Client: The target is ribonuclease VapC.

Target sequence: MIAVDTNVLVRVLVDDPGQPAQIKAARTRVRHAKEVFVPQIVQAETVWVLESAYGLNKPAILDVLEHLLHNKAFVLQDDAIFQKALAAYRIGNADFADYLILAECQSADYELVTFDKRLAKAPGVTPIQP

Starting nanobody: QVQLQESGGGLVQPGSSLRLSCAASGFTFDDYFMAWVRQAPGKGPEWVSSIESEGFLIWYATSVKGRFSISRDNPSKTLYLQMNSLRPEDSAVYYCARPIVLAGSGVIYYRGQGTQVTVSS

Predicted complex (target, then binder):
Amino acid sequence: MIAVDTNVLVRVLVDDPGQPAQIKAARTRVRHAKEVFVPQIVQAETVWVLESAYGLNKPAILDVLEHLLHNKAFVLQDDAIFQKALAAYRIGNADFADYLILAECQSADYELVTFDKRLAKAPGVTPIQP
Amino acid sequence: QVQLQESGGGLVQPGSSLRLSCAASGFTFDDYFMAWVRQAPGKGPEWVSSIESEGFLIWYATSVKGRFSISRDNPSKTLYLQMNSLRPEDSAVYYCARPIVLAGSGVIYYRGQGTQVTVSS
Repeated sequence: MIAVDTNVLVRVLVDDPGQPAQIKAARTRVRHAKEVFVPQIVQAETVWVLESAYGLNKPAILDVLEHLLHNKAFVLQDDAIFQKALAAYRIGNADFADYLILAECQSADYELVTFDKRLAKAPGVTPIQP
Repeated sequence: QVQLQESGGGLVQPGSSLRLSCAASGFTFDDYFMAWVRQAPGKGPEWVSSIESEGFLIWYATSVKGRFSISRDNPSKTLYLQMNSLRPEDSAVYYCARPIVLAGSGVIYYRGQGTQVTVSS
């Protein structure tokens, strides 16, 4: 089992014709390892890359996150935190990374404070007014 | 220049099986993800299944998981969809597609003309 950074994971998930050598190398290495560890930072960063670089909408992002959770090839860091974040992301309007932060804070019994009105709608979150 | 041609659709009864094929040409088939997308009358497109270039990673929509099986034969440049336990809600035009992302709905680079699947009693 190997760990992947965001660039390697994106090469596994996305067909980008601009990097054929990197794509082939990444997919070959992942196939040989059979299982790959996905750090929590990589989970969050991958969503940002899919949105900002590849223009995926939320339904497409949700499908990718479901794939990461349920495919045996991926071993997610803190998968219970990931599952909580994914559940909140389905019904909320904030970014996936925000729901990862929230799930971490809830697990550690910390109140999360935010300027983001969308995130503040979630349980355990306190808005800050400027 | 990229060409995708679907075949194998038809009219079948509920519970039946069908196997769809897609012949690909005009690109290096072995290097790309492939997908099946379906569209029923009056509805938007629904991504059914995707397969990465070597067949290691496969994605299925929840509505078809356990009933449908995607595969590819890179030597013959052919994509397949084995559809088992067909239901009336599976009725749609099925398209072979070259997507940007392995999993789920999103951007499609190319698709074919489609093949009609109709499931009715």

Consultant: Every structure and outcome here is a prediction, with no binding measurements behind it.

Client: Numbering sequentially along each chain, what does L102Y in the binder's CDR3 do?

Consultant: Predicted affinity falls, so the starting design stays as the reference. L102 makes a backbone-to-backbone hydrogen bond with target L13, whereas the tyrosine variant cannot be placed reliably. Tyrosine has the same backbone, so its larger ring may be what disturbs this close approach.

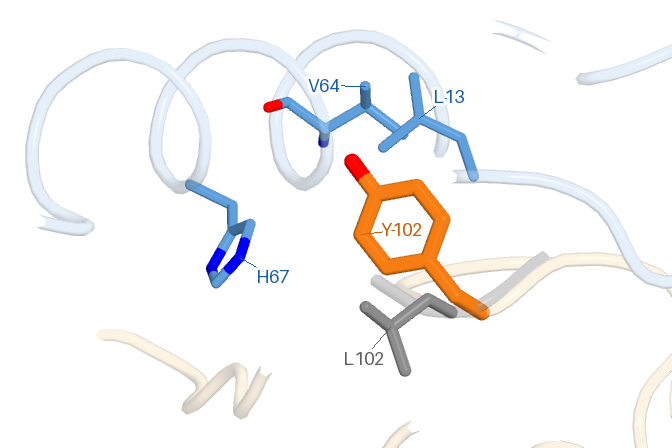
L102Y beside target L13, V64 and H67, with the old side chain gray, the new one orange and target residues blue. These views use one predicted model apiece and draw its polar contacts as dashes; the discussion ignores those that don't recur across predictions.

Client: What about S53Q+I58N in CDR2?

Consultant: This variant comes out behind in the prediction. In the reference, S53 has no consistent target partner and I58 only grazes target N71. The variant's position on the target is uncertain, and those sparse contacts neither explain the loss nor show which change causes it.

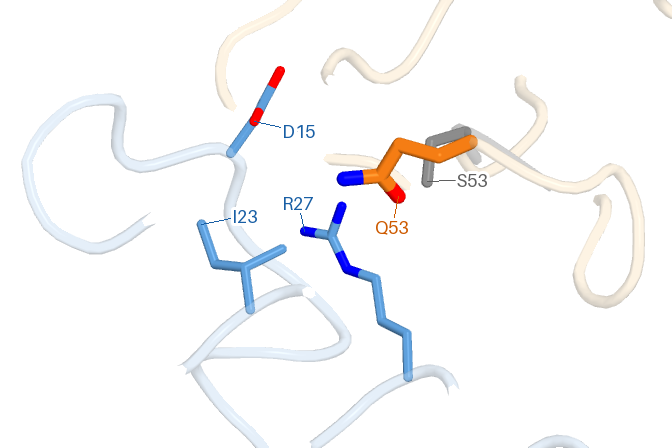
S53Q with target D15, I23 and R27.

Client: How does Y32K in CDR1 fare?

Consultant: Predicted affinity is about unchanged, and the change is not kept. Lysine, like tyrosine, merely brushes target D15. Binder R98 gains a salt bridge with that aspartate, but the new charge pair brings no evident advantage.

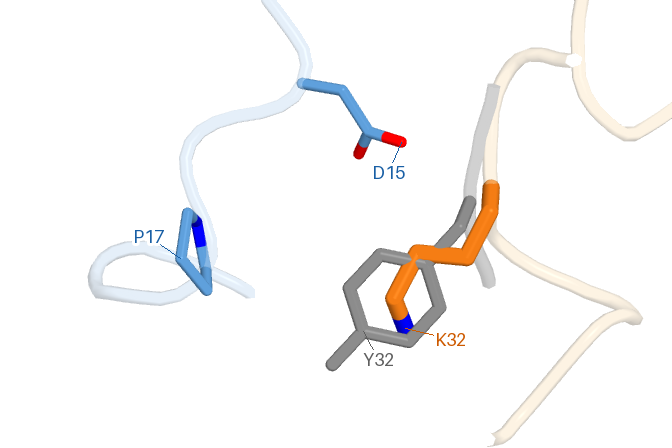
Y32K with target D15 and P17.

Client: And G104R in CDR3?

Consultant: It comes out behind the reference in the prediction. G104 lightly touches target D63, so an arginine might seem well placed for a salt bridge, yet no dependable binding arrangement emerges. The loop may need glycine's small size or its freedom to adopt unusual backbone angles.

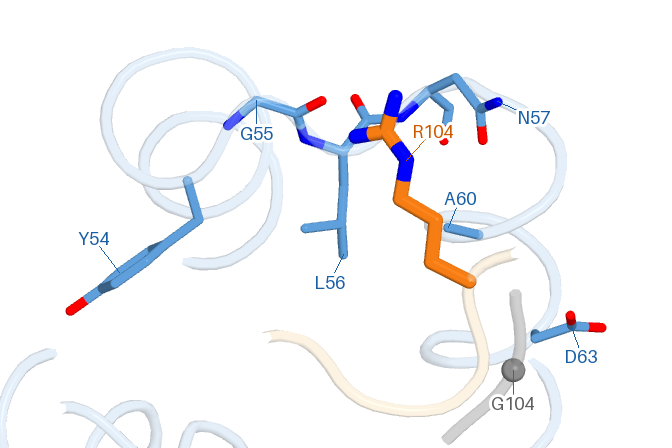
G104R laid onto the earlier design's pose, with target residues including L56, A60 and D63.

Client: Back in CDR1, what happens with Y32N?

Consultant: Predicted affinity falls. Y32 has only a glancing contact with target D15, and the asparagine variant has no trustworthy placement. Since lysine is tolerated here, losing the aromatic ring is not a sufficient explanation, and the contacts offer no other.

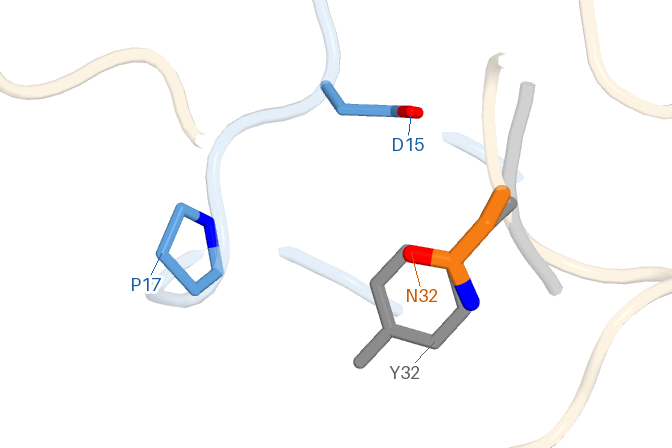
Y32N beside target D15 and P17.

Client: And Y32H at the same position?

Consultant: Predicted affinity rises, and this variant becomes the reference. Where tyrosine only skims target D15, histidine packs against it and forms a hydrogen bond. Binder S53 also gains a hydrogen bond to target R27. Histidine's compact ring plausibly presents a donor at a distance and angle that tyrosine, lysine and asparagine do not match.

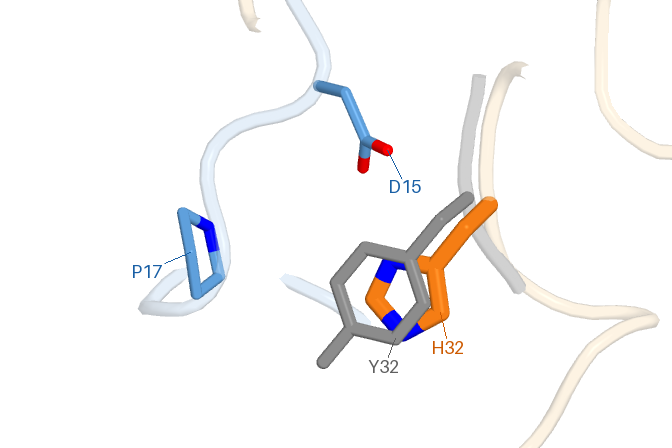
Y32H with target D15 and P17.

Client: With H32 in place, what does F56Q in CDR2 do?

Consultant: Predicted affinity falls sharply. F56 lies against target V30, R31, K34 and A73, and with glutamine the complex is no longer well defined. Arginine and lysine have long hydrocarbon stems, so this patch is more nonpolar than its charges suggest. A flexible, polar glutamine probably covers it poorly compared with a broad ring.

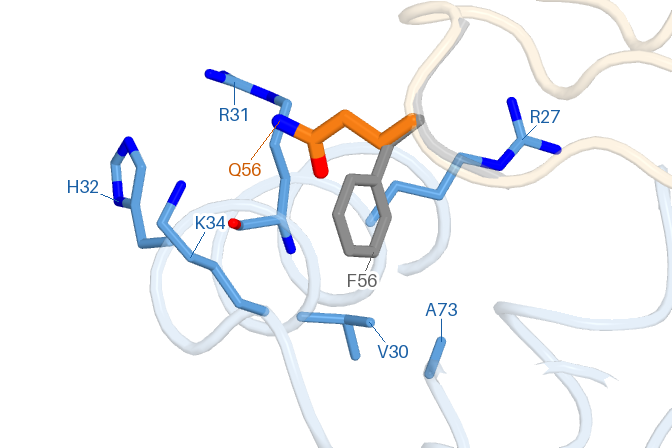
F56Q laid onto the earlier design's pose, with target residues including V30, R31, K34 and A73.

Client: How about H32Y+P99I, spanning CDR1 and CDR3?

Consultant: The pair comes out far behind in the prediction. It removes the histidine that bonds to target D15 and a proline that just reaches the same residue, leaving no reliable pose. Undoing Y32H probably costs something, and proline's rigidity may help shape CDR3, but P99I's share is not isolated.

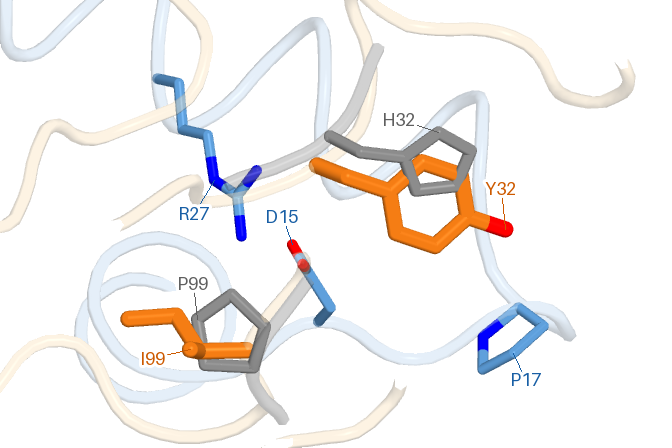
H32Y+P99I with target D15, P17 and R27.

Client: What does F33I+S53D give, across CDR1 and CDR2?

Consultant: It comes out ahead in the prediction, so both changes join H32 in the reference. D53 turns serine's hydrogen bond with target R27 into a salt bridge. I33 keeps the backbone hydrogen bond to target D15 and the packing against D15 and R27, but gives up phenylalanine's contacts with target L13 and V14. Binder I100 meanwhile picks up contact with V14. Pairing an acid with arginine is an appealing explanation, although the changes arrive together.

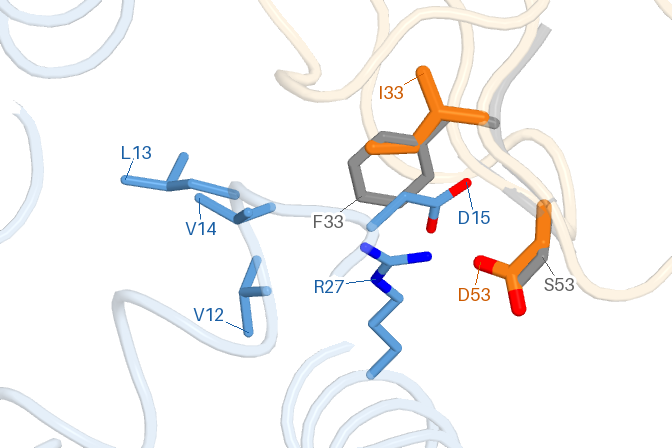
F33I+S53D with target residues including L13, V14, D15 and R27.

Client: What about E54W+L57V in CDR2?

Consultant: There is a large fall in predicted affinity. Binder E54 rests against target R31 and binder L57 against target F74, while the variant cannot be positioned with confidence. Tryptophan adds bulk and removes an acid beside an arginine, and valine may be too short to reach F74. Either or both could be responsible.

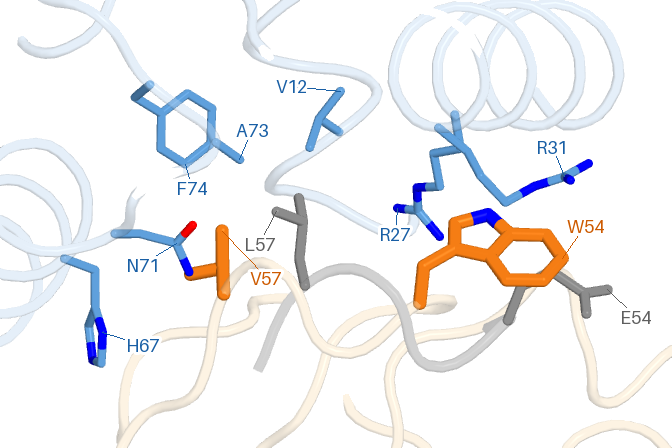
E54W+L57V with target residues including R31, N71, A73 and F74.

Client: And F56I+V101L, in CDR2 and CDR3?

Consultant: This variant lands far behind in the prediction. It replaces the ring covering the target patch around V30 and enlarges V101, which sits against target L56. No convincing pose results. Both new residues are hydrophobic, suggesting that shape matters too. The result fits the sensitivity seen with F56Q, though V101L may contribute.

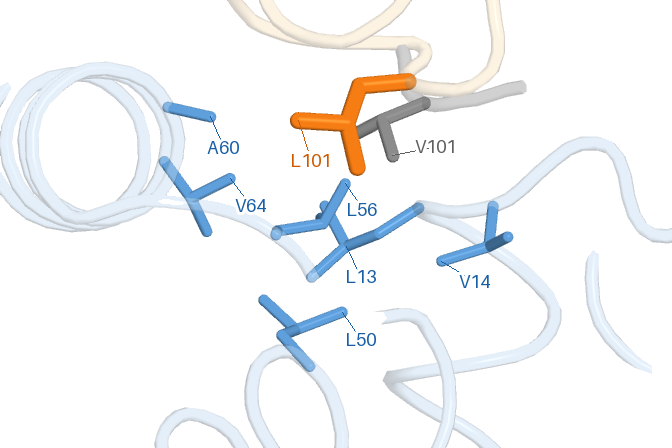
V101L with target residues including L13, L56, A60 and V64.

Client: How does I33L+F56W compare?

Consultant: It comes out about level in the prediction, and the reference stands. L33 reproduces isoleucine's contacts with target D15 and R27, and W56 covers the same patch as phenylalanine. Binder H32 loses its hydrogen bond to D15. Unless opposing effects cancel, another aromatic ring seems acceptable at binder position 56.

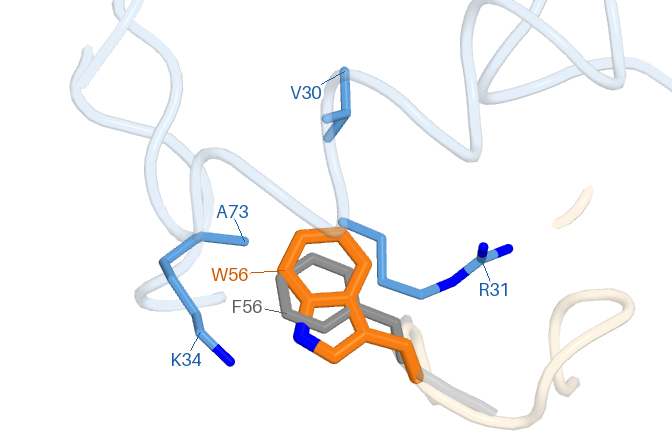
F56W with target V30, R31, K34 and A73.

Client: What does G106A in CDR3 do?

Consultant: Predicted affinity falls. Glycine's faint contact with target A60 disappears, and binder I100 no longer packs against target V14. Losing a contact several residues away suggests that the added methyl group shifts the loop.

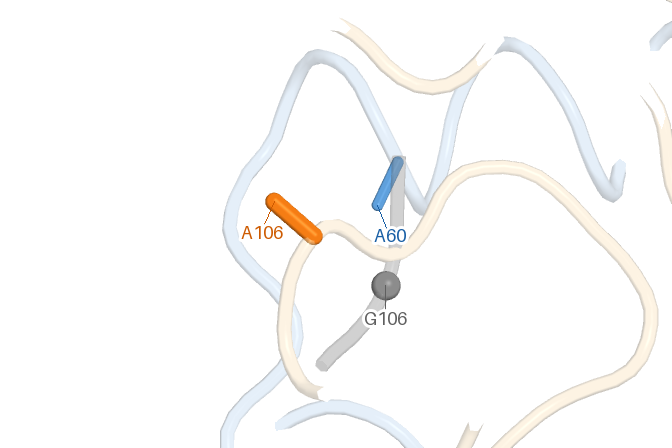
G106A with target A60.

Client: And I100R in the same loop?

Consultant: Predicted affinity rises, making this variant the reference. Arginine preserves isoleucine's packing against target V14 and its backbone-to-backbone hydrogen bond with target D15. It also lies against target Y54 and hydrogen-bonds to that residue's backbone. Its stem apparently does the nonpolar work while its tip reaches a polar partner.

Elsewhere, binder D31 gains a salt bridge with target K24, and L102 gains contact with target H67. The variant advances even though binder H32 loses its hydrogen bond to D15 and binder D53 now sits near that like-charged residue.

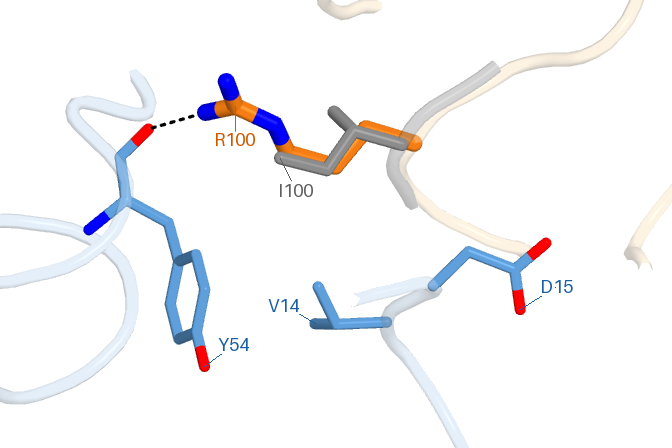
I100R with target V14, D15 and Y54.

Client: What if I33F restores the starting residue in CDR1?

Consultant: Predicted affinity holds roughly steady, so I33 stays. Phenylalanine again reaches target L13 and V14, binder H32 regains its bond to target D15, and the close approach of D53 to D15 is relieved. However, L102 loses its packing against target L13 and H67, so the effects may offset. This also hints that S53D drives the gain from F33I+S53D, though the background now differs.

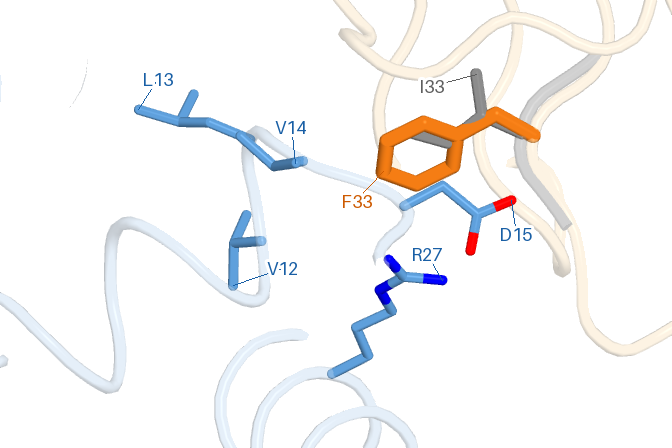
I33F with target V12, L13, V14, D15 and R27.

Client: How does E52W+F56Y in CDR2 fare?

Consultant: It comes out far behind in the prediction. W52 packs against target R27 but sacrifices glutamate's salt bridge with target R31, and binder E54 loses contact with R31 too. Y56 retains the ring's packing and adds hydrogen bonds to the backbone of target V30 and K34. Binder D53 gains a salt bridge with R31 and escapes the like charge of target D15, to which binder H32 bonds again. New contacts evidently do not guarantee a better prediction. Disruption around R31 is a plausible cause, but neither change is isolated.

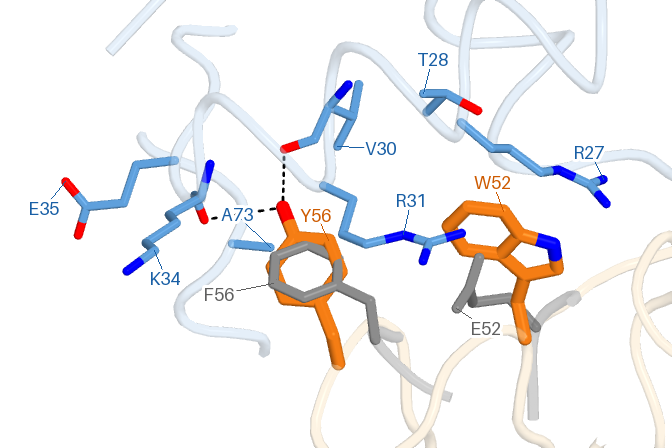
E52W+F56Y with target residues including R27, V30, R31 and K34.

Client: What about S105A in CDR3?

Consultant: Predicted affinity falls. S105 makes a backbone hydrogen bond to target D63, which alanine only grazes. The salt bridge between binder E52 and target R31 also goes, as does the unfavorable proximity of binder D53 to target D15. Serine's hydroxyl may help hold the loop in a shape that permits the backbone bond.

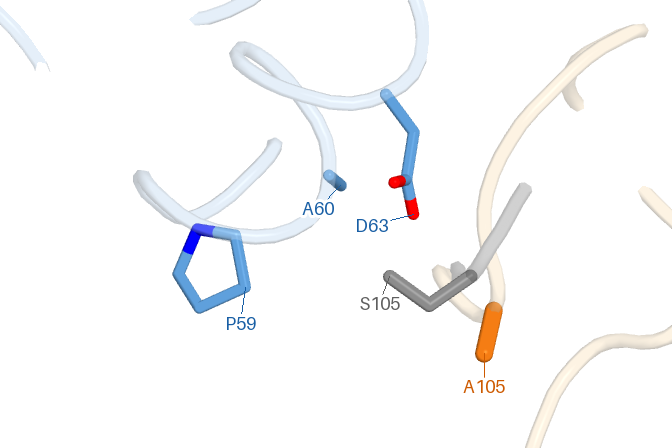
S105A with target P59, A60 and D63.

Client: Which design is best overall?

Consultant: The one carrying Y32H+F33I+S53D+I100R. It comes out far ahead of the start in the prediction, with moderate confidence in its modelled interface.

Its sequence: QVQLQESGGGLVQPGSSLRLSCAASGFTFDDHIMAWVRQAPGKGPEWVSSIEDEGFLIWYATSVKGRFSISRDNPSKTLYLQMNSLRPEDSAVYYCARPRVLAGSGVIYYRGQGTQVTVSS

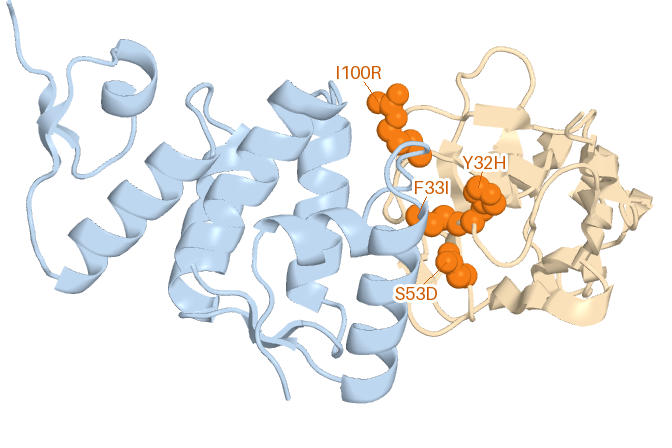
The whole final complex, with the target pale blue, the binder pale orange and the side chains of Y32H+F33I+S53D+I100R as orange spheres.

Client: So what does this target want from a binder?

Consultant: The predictions favor acids facing the target's basic helix: binder D31 with K24, D53 with R27 and E52 with R31. Beside them, they favor an aromatic ring at binder position 56, phenylalanine or possibly tryptophan, while binder L57 and W59 cover target F74 and H67.

Around target L13 to D15, the favored design makes hydrogen bonds involving backbone atoms through binder positions 33, 100, 102 and 109. Position 33 accepts several hydrophobic side chains, and position 100 does better with arginine's long stem and polar tip than with isoleucine. Histidine leads the residues tried at 32, although its hydrogen bond comes and goes. In the rest of CDR3, the predictions favor keeping the nonpolar V101, L102 and A103, followed by the small G104, S105 and G106.

They argue against glutamine at binder position 56, asparagine at 32, tyrosine at 102, enlarging those glycines or removing the hydroxyl at 105. Less certainly, because the evidence comes from paired changes, they also disfavor replacing P99 or putting tryptophan in place of the acids beside target R31.